Researcher: The target is a predicted winged-helix transcriptional regulator from Methanopyri, possibly just one domain of it: MLADVPFVTVRRLNVTVRDVLRCVLGLRDVEVDTYFALLERGEATVYDLAEELDRDRTTVQKALKSLVYAGLVTRRKETRPRGGFVYVYKAVPFEEARKIVLRALDEWYEAVKDALERADVPRSGPE

The starting binder is a nanobody, numbered sequentially rather than by an antibody scheme: QVQLVESGGGLVQAGASLRLSCAASGSASNFINAIMGWYRQAPGKQRELVAAIRTLLRKINYADSVKGRFTISRDRAKNMVYLQMNSLKPEDTAVYYCNFYSIFFGEEVESWGQGTQVTVSS

Modelled complex:
Amino acid sequence: MLADVPFVTVRRLNVTVRDVLRCVLGLRDVEVDTYFALLERGEATVYDLAEELDRDRTTVQKALKSLVYAGLVTRRKETRPRGGFVYVYKAVPFEEARKIVLRALDEWYEAVKDALERADVPRSGPE
Amino acid sequence: QVQLVESGGGLVQAGASLRLSCAASGSASNFINAIMGWYRQAPGKQRELVAAIRTLLRKINYADSVKGRFTISRDRAKNMVYLQMNSLKPEDTAVYYCNFYSIFFGEEVESWGQGTQVTVSS
């Protein structure tokens, strides 16, 4: 049992980048998976990502919408060889994502602080 | 679940200033990364964006017709968004609506205020 515990988990203080992205930015696991896949690949279409992640295209499209909205992903139109367009998505560098996350933490801190300074002591019981 | 209440509209002469206010309420998670802003609709026209701020990215967009005259700002502590409108023109006459949009855990939230009338006379 002792040897089965990964050193990585223990040494990382039980808080992962995934946990941070989920909790701080309100991203689902599929958004985080999509973001990491884009970081690794550099660029991808929704079709590439749906295949890699083994997810339907609609799920990945929604994930990409959330990531673009959060500022973690950008997109461009690209002309296909046989005509028409496809969106090509790219993750922002992790250095930029880190700044966005830290700003969001600051916003959470201020929101929590303001709520606590304005709150009356909560009363017990379901109301 | 975000509620918006506008105030500050009125009748003014061309060249005057007005400041619109939008009070927002809702869960704190909705305001961490939101787009908040102002749209306007003149009679017989489509509702158009005037100004918007992305709270987390701190990116501001203005319609070309208002650049240099209007300023959007946010008071995070009071959960307010303001539109300072200077050098008003008759073509700025419209109902101004506060707008909110966010995505959090895949849930999209969009809200509109009831609107406040701005009328600019010649």

How does it sit?

Modeller: All structures and binding outcomes here are computed, not measured. The binder's three CDR loops gather around target Y69. Binder I32 and L56 lie against the helix bearing target I100, R103, A104, E107 and W108, while binder F105 covers the target's R22–R28 stretch.

Researcher: What do I32→M and S102→W do in the first round?

Modeller: They are predicted to weaken binding. Binder I32 rests on target A104, E107 and W108, and S102 grazes target Y69. The variant has no reliable placement, so contacts cannot explain the loss.

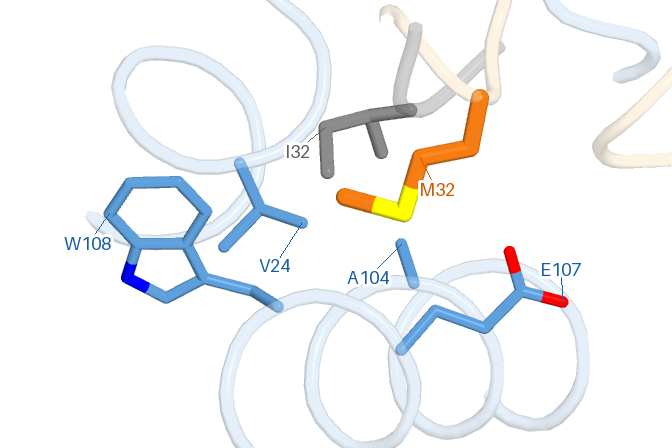
I32→M beside target A104, E107 and W108, with the old side chain gray, the new orange and the target blue. Dashes in these pictures mark polar contacts in a single prediction; a bond that most other predictions lack is treated as absent in the text.

Researcher: And L56→G with S102→K?

Modeller: That is predicted to be very damaging. The pose is uncertain, but glycine lacks the side chain that lies against target I100, R103 and A104, a plausible cost.

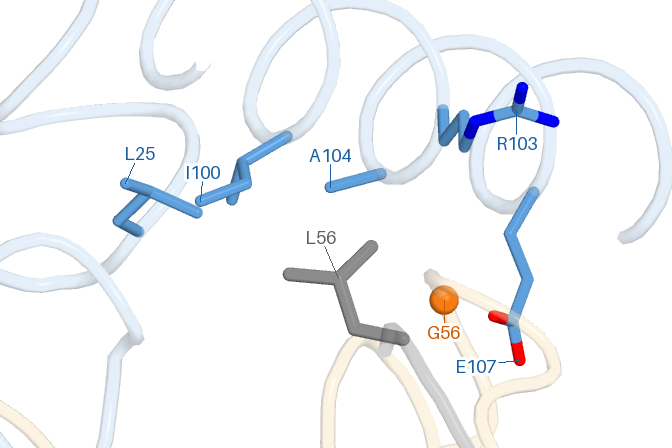
L56→G beside target I100, R103 and A104.

Researcher: What about I32→L and I35→V?

Modeller: They are predicted to be harmful, again without a trustworthy pose. Both stay hydrophobic, so shape may matter, at the target helix for position 32 or at target Y69 for 35.

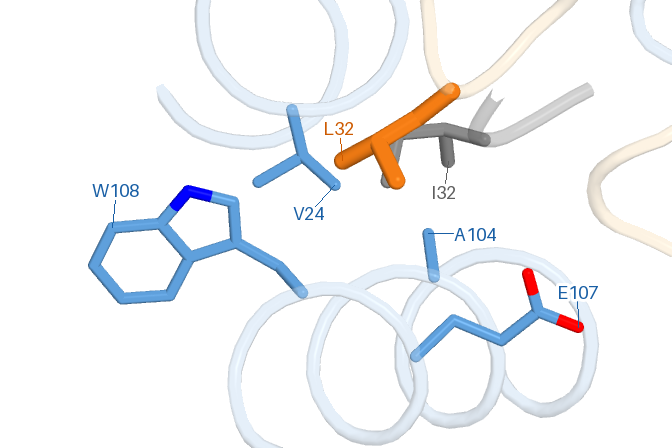
I32→L beside target A104, E107 and W108.

Researcher: Suppose I35→V comes with R54→Q?

Modeller: This is predicted to strengthen binding, and it becomes the current lead. Binder V35 still touches target Y69. Q54 keeps arginine's hydrogen bond to the Y69 backbone without leaning on the residue, and binder L57 gains target A70. A shorter, neutral donor may fit more easily.

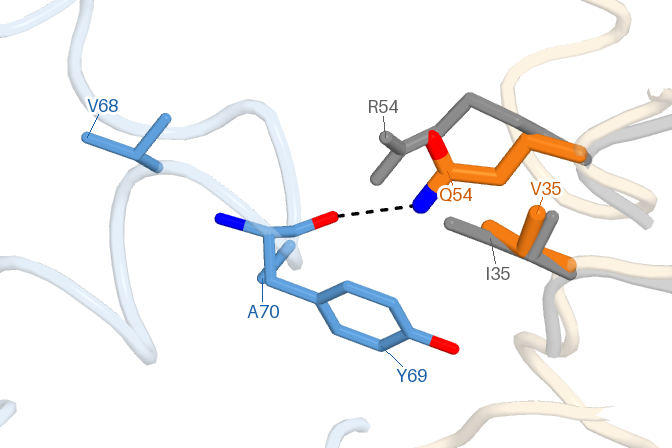
R54→Q and I35→V near target Y69 and A70.

Researcher: Next, S29→I and L56→V?

Modeller: They are predicted to diminish binding sharply. Binder position 29 still meets target W108, but V56 loses target I100 and the backbone hydrogen bond to target R103. Valine may be too short. Binder N33 also lets go of target Y69.

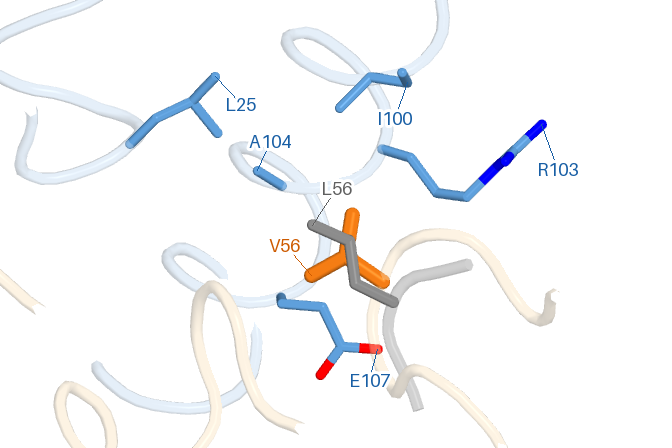
L56→V beside target I100, R103 and A104.

Researcher: How do L56→F and G106→I fare?

Modeller: The pair is predicted to be very harmful, with no dependable structure. Crowding is possible, since both add bulk: at the target helix for 56, and near target G26 and R28 for 106.

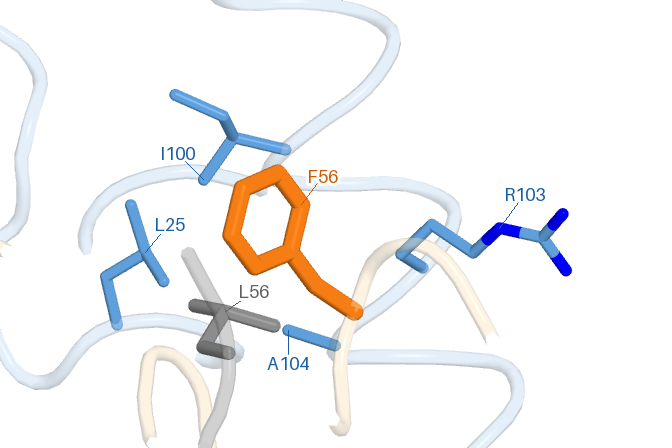
L56→F beside target I100, R103 and A104.

Researcher: What of N33→R with S102→N?

Modeller: That is predicted to be damaging. Binder N33 hydrogen-bonds with target Y69, whereas the longer arginine reaches target L25 and A70 instead. N102 drifts off Y69, and binder Y101 loses its bond there, suggesting the new contacts are a poor trade.

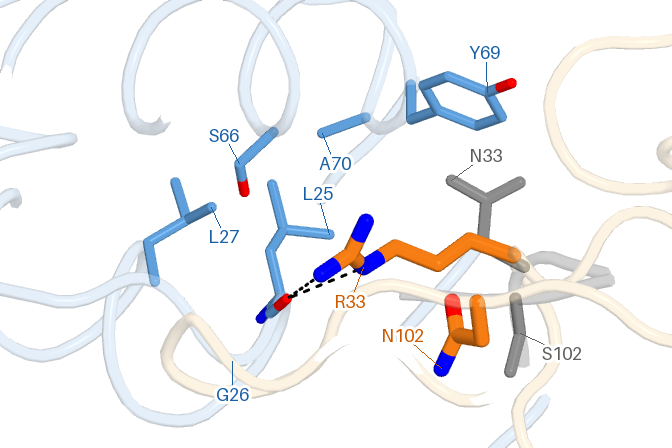
N33→R and S102→N near target L25, Y69 and A70.

Researcher: And I103→V with E108→D?

Modeller: These are predicted to weaken binding. Binder D108 preserves the salt bridge to target K65. V103 keeps target Y69 but no longer reaches K65 or S66, so the missing carbon may matter.

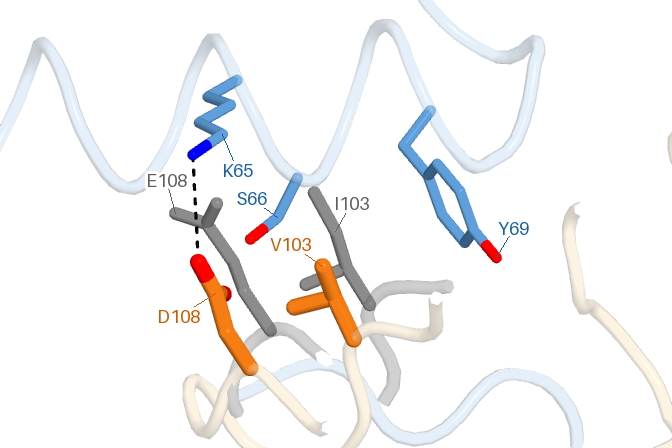
I103→V and E108→D near target K65, S66 and Y69.

Researcher: What follows from A28→M and Q54→W?

Modeller: They are predicted to be highly damaging. Binder M28 loses alanine's faint contact with target A111, and W54 lacks glutamine's hydrogen bond to the target Y69 backbone. Binder S29 and I32 both leave target W108, suggesting CDR1 shifts.

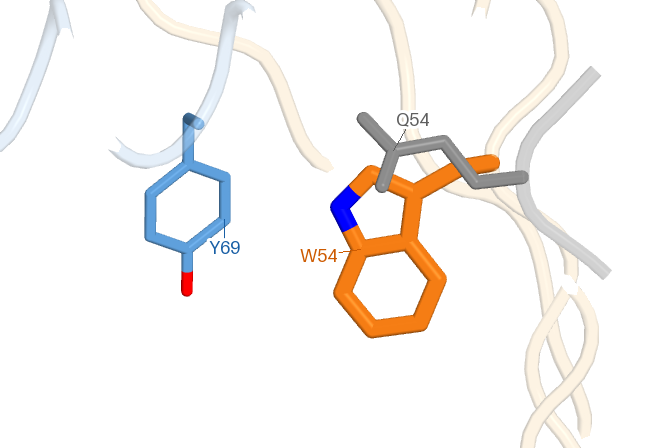
Q54→W beside target Y69.

Researcher: Now L56→V with I103→T?

Modeller: This is predicted to diminish binding greatly. No pose is credible, though both edits shrink hydrophobic side chains, which otherwise cover target I100 and Y69 respectively.

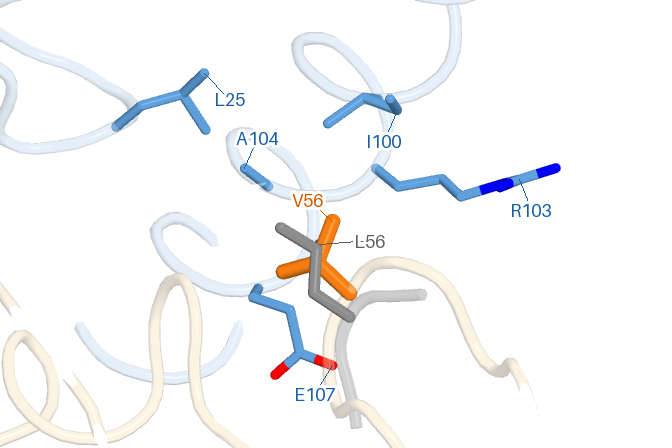
L56→V near target I100, R103 and A104.

Researcher: How about Q54→R and F105→G?

Modeller: They are predicted to be harmful. Binder G105 keeps the backbone hydrogen bond with target G26 but loses the ring's cover of target R22 through R28. Arginine leans on target Y69 again, and binder L57 loses target A70. Either edit could contribute.

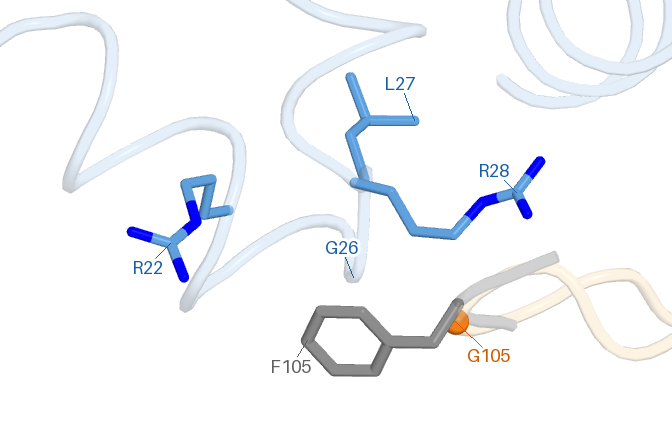
F105→G beside target R22, G26, L27 and R28.

Researcher: What do N30→L and S102→T bring?

Modeller: They are predicted to boost binding and join the current lead. Neither binder residue at 30 holds the target, and T102 only brushes target Y69, as serine does. Binder V35 gains a backbone hydrogen bond to Y69, while binder N33 and F104 each lose a contact. The contacts leave the gain unexplained.

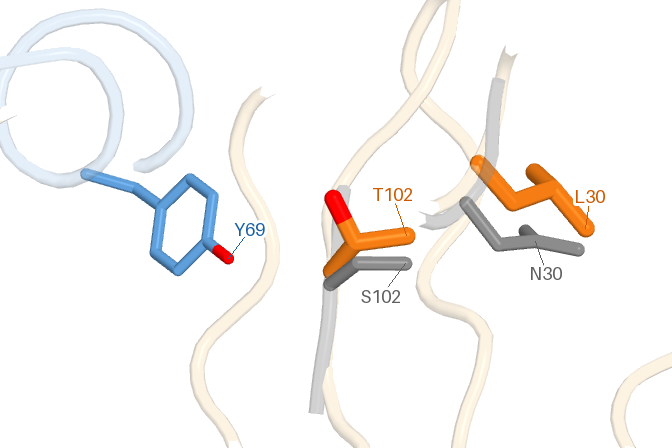
S102→T and N30→L, shown with target Y69.

Researcher: And I32→Y with Q54→V?

Modeller: That is predicted to weaken binding severely. Binder Y32 keeps its helix contacts and adds a hydrogen bond to the target V24 backbone. However, valine's side chain cannot bond to target Y69, and binder L56 slips off target I100 and R103. Those losses probably outweigh the addition.

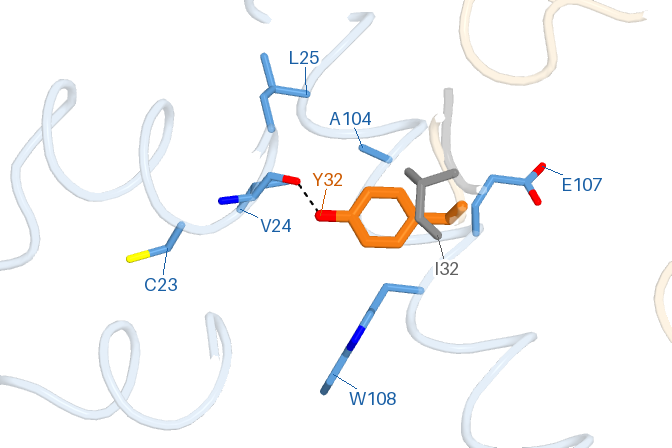
I32→Y beside target V24, A104, E107 and W108.

Researcher: Then Y101→V and G106→N?

Modeller: They are predicted to be very harmful. Binder N106 gains hydrogen bonds to target E31, K62 and S66, but V101 retains only its backbone bond to target Y69, and binder F105 loses target R22. Extra polar bonds apparently cannot replace that buried surface.

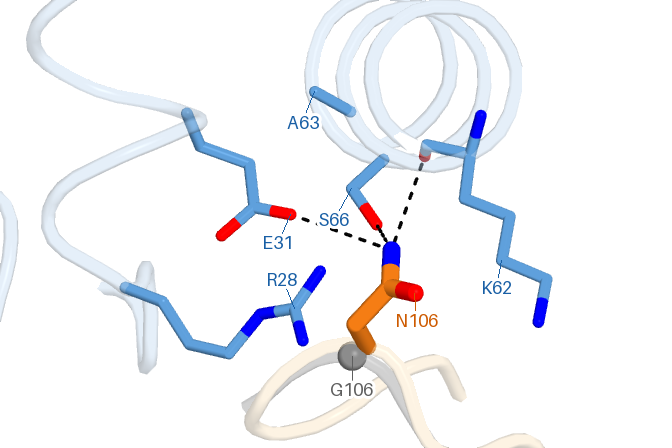
G106→N near target R28, E31, K62 and S66.

Researcher: What about Q54→R with Y101→F?

Modeller: The pair is predicted to be damaging. Both binder positions keep their hydrogen bonds to target Y69, F101 still rests against it, and arginine adds contact. That offers no clear cause, though it fits a preference for glutamine at 54.

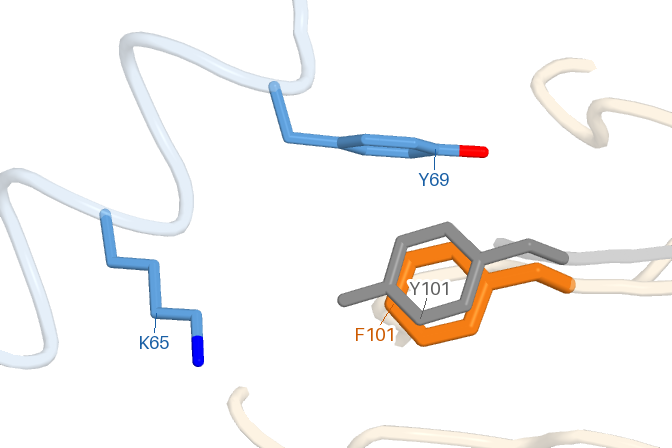
Y101→F beside target K65 and Y69.

Researcher: And L56→I with F105→D?

Modeller: These are predicted to diminish binding. Binder I56 keeps leucine's contacts, whereas D105 holds only the backbone bond with target G26. The missing ring is the likelier cause, even with two target arginines near the new acid.

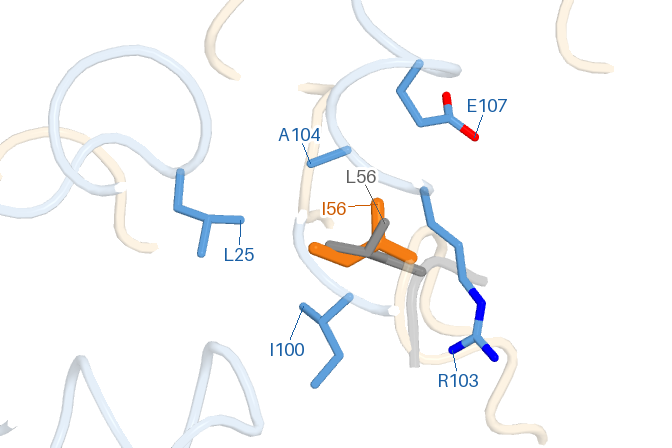
L56→I beside target I100, R103 and A104.

Researcher: How do L57→Y and F104→Y compare?

Modeller: They are predicted to be tolerated, with no clear gain, so the current lead stays. Binder Y104 still touches target G26, while Y57 trades target A70, G71 and I100 for R103. A new salt bridge from binder R58 to target E107 may offset binder V35 and Q54 releasing target Y69.

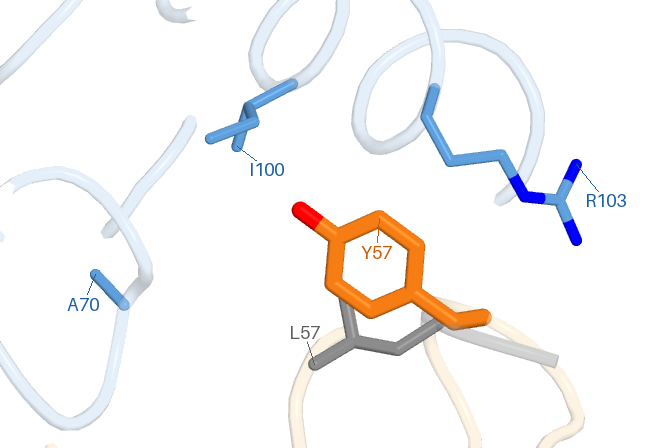
L57→Y near target A70, I100 and R103, with the old binder laid onto the new pose.

Researcher: What of F105→Y with G106→Y?

Modeller: That is predicted to be highly damaging. Binder Y105 hydrogen-bonds to the target R22 backbone, but its ring now covers only G26. Binder Y106 lies against target R28 and may displace its neighbour.

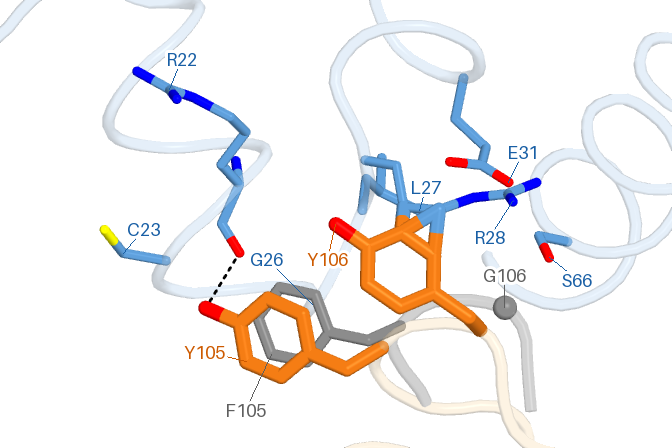
F105→Y and G106→Y near target R22, G26, L27 and R28.

Researcher: Which design is best overall?

Modeller: The one carrying N30→L, I35→V, R54→Q and S102→T. It is predicted to bind far better than the start, with a moderately confident interface. Its sequence is: QVQLVESGGGLVQAGASLRLSCAASGSASLFINAVMGWYRQAPGKQRELVAAIQTLLRKINYADSVKGRFTISRDRAKNMVYLQMNSLKPEDTAVYYCNFYTIFFGEEVESWGQGTQVTVSS

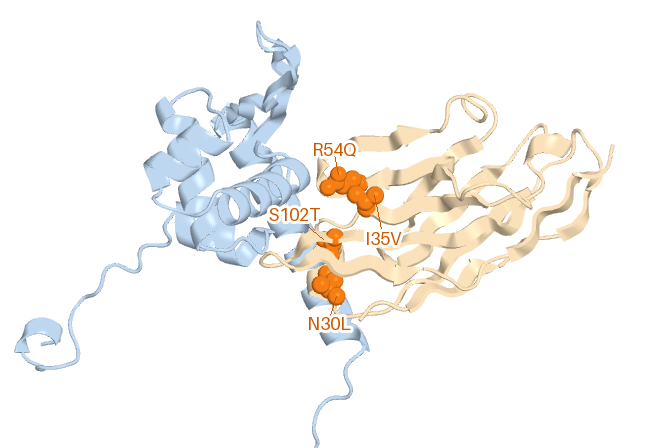
The final complex, target pale blue and binder pale orange, with changed side chains as orange spheres.

Researcher: What does this target want from a binder?

Modeller: Edits come in pairs, so single-position preferences are inferences. The predictions favor surrounding target Y69 with small binder V35, aromatic Y101 and hydrophobic I103, plus hydrogen bonds from binder N33 and neutral Q54. They favor binder I32 and L56 against the target's I100–W108 helix, and the binder F105 ring across target R22–R28. Salt bridges complete the interface, from binder E108 to target K65 and from binder R76 to target E107 and D114.

They favor keeping binder position 102 small and 106 as glycine, while 57 and 104 accept tyrosine together. They argue against shortening or reshaping the hydrophobic anchors, putting nonpolar or bulky residues at binder 54, and giving up close hydrophobic contact for extra hydrogen bonds.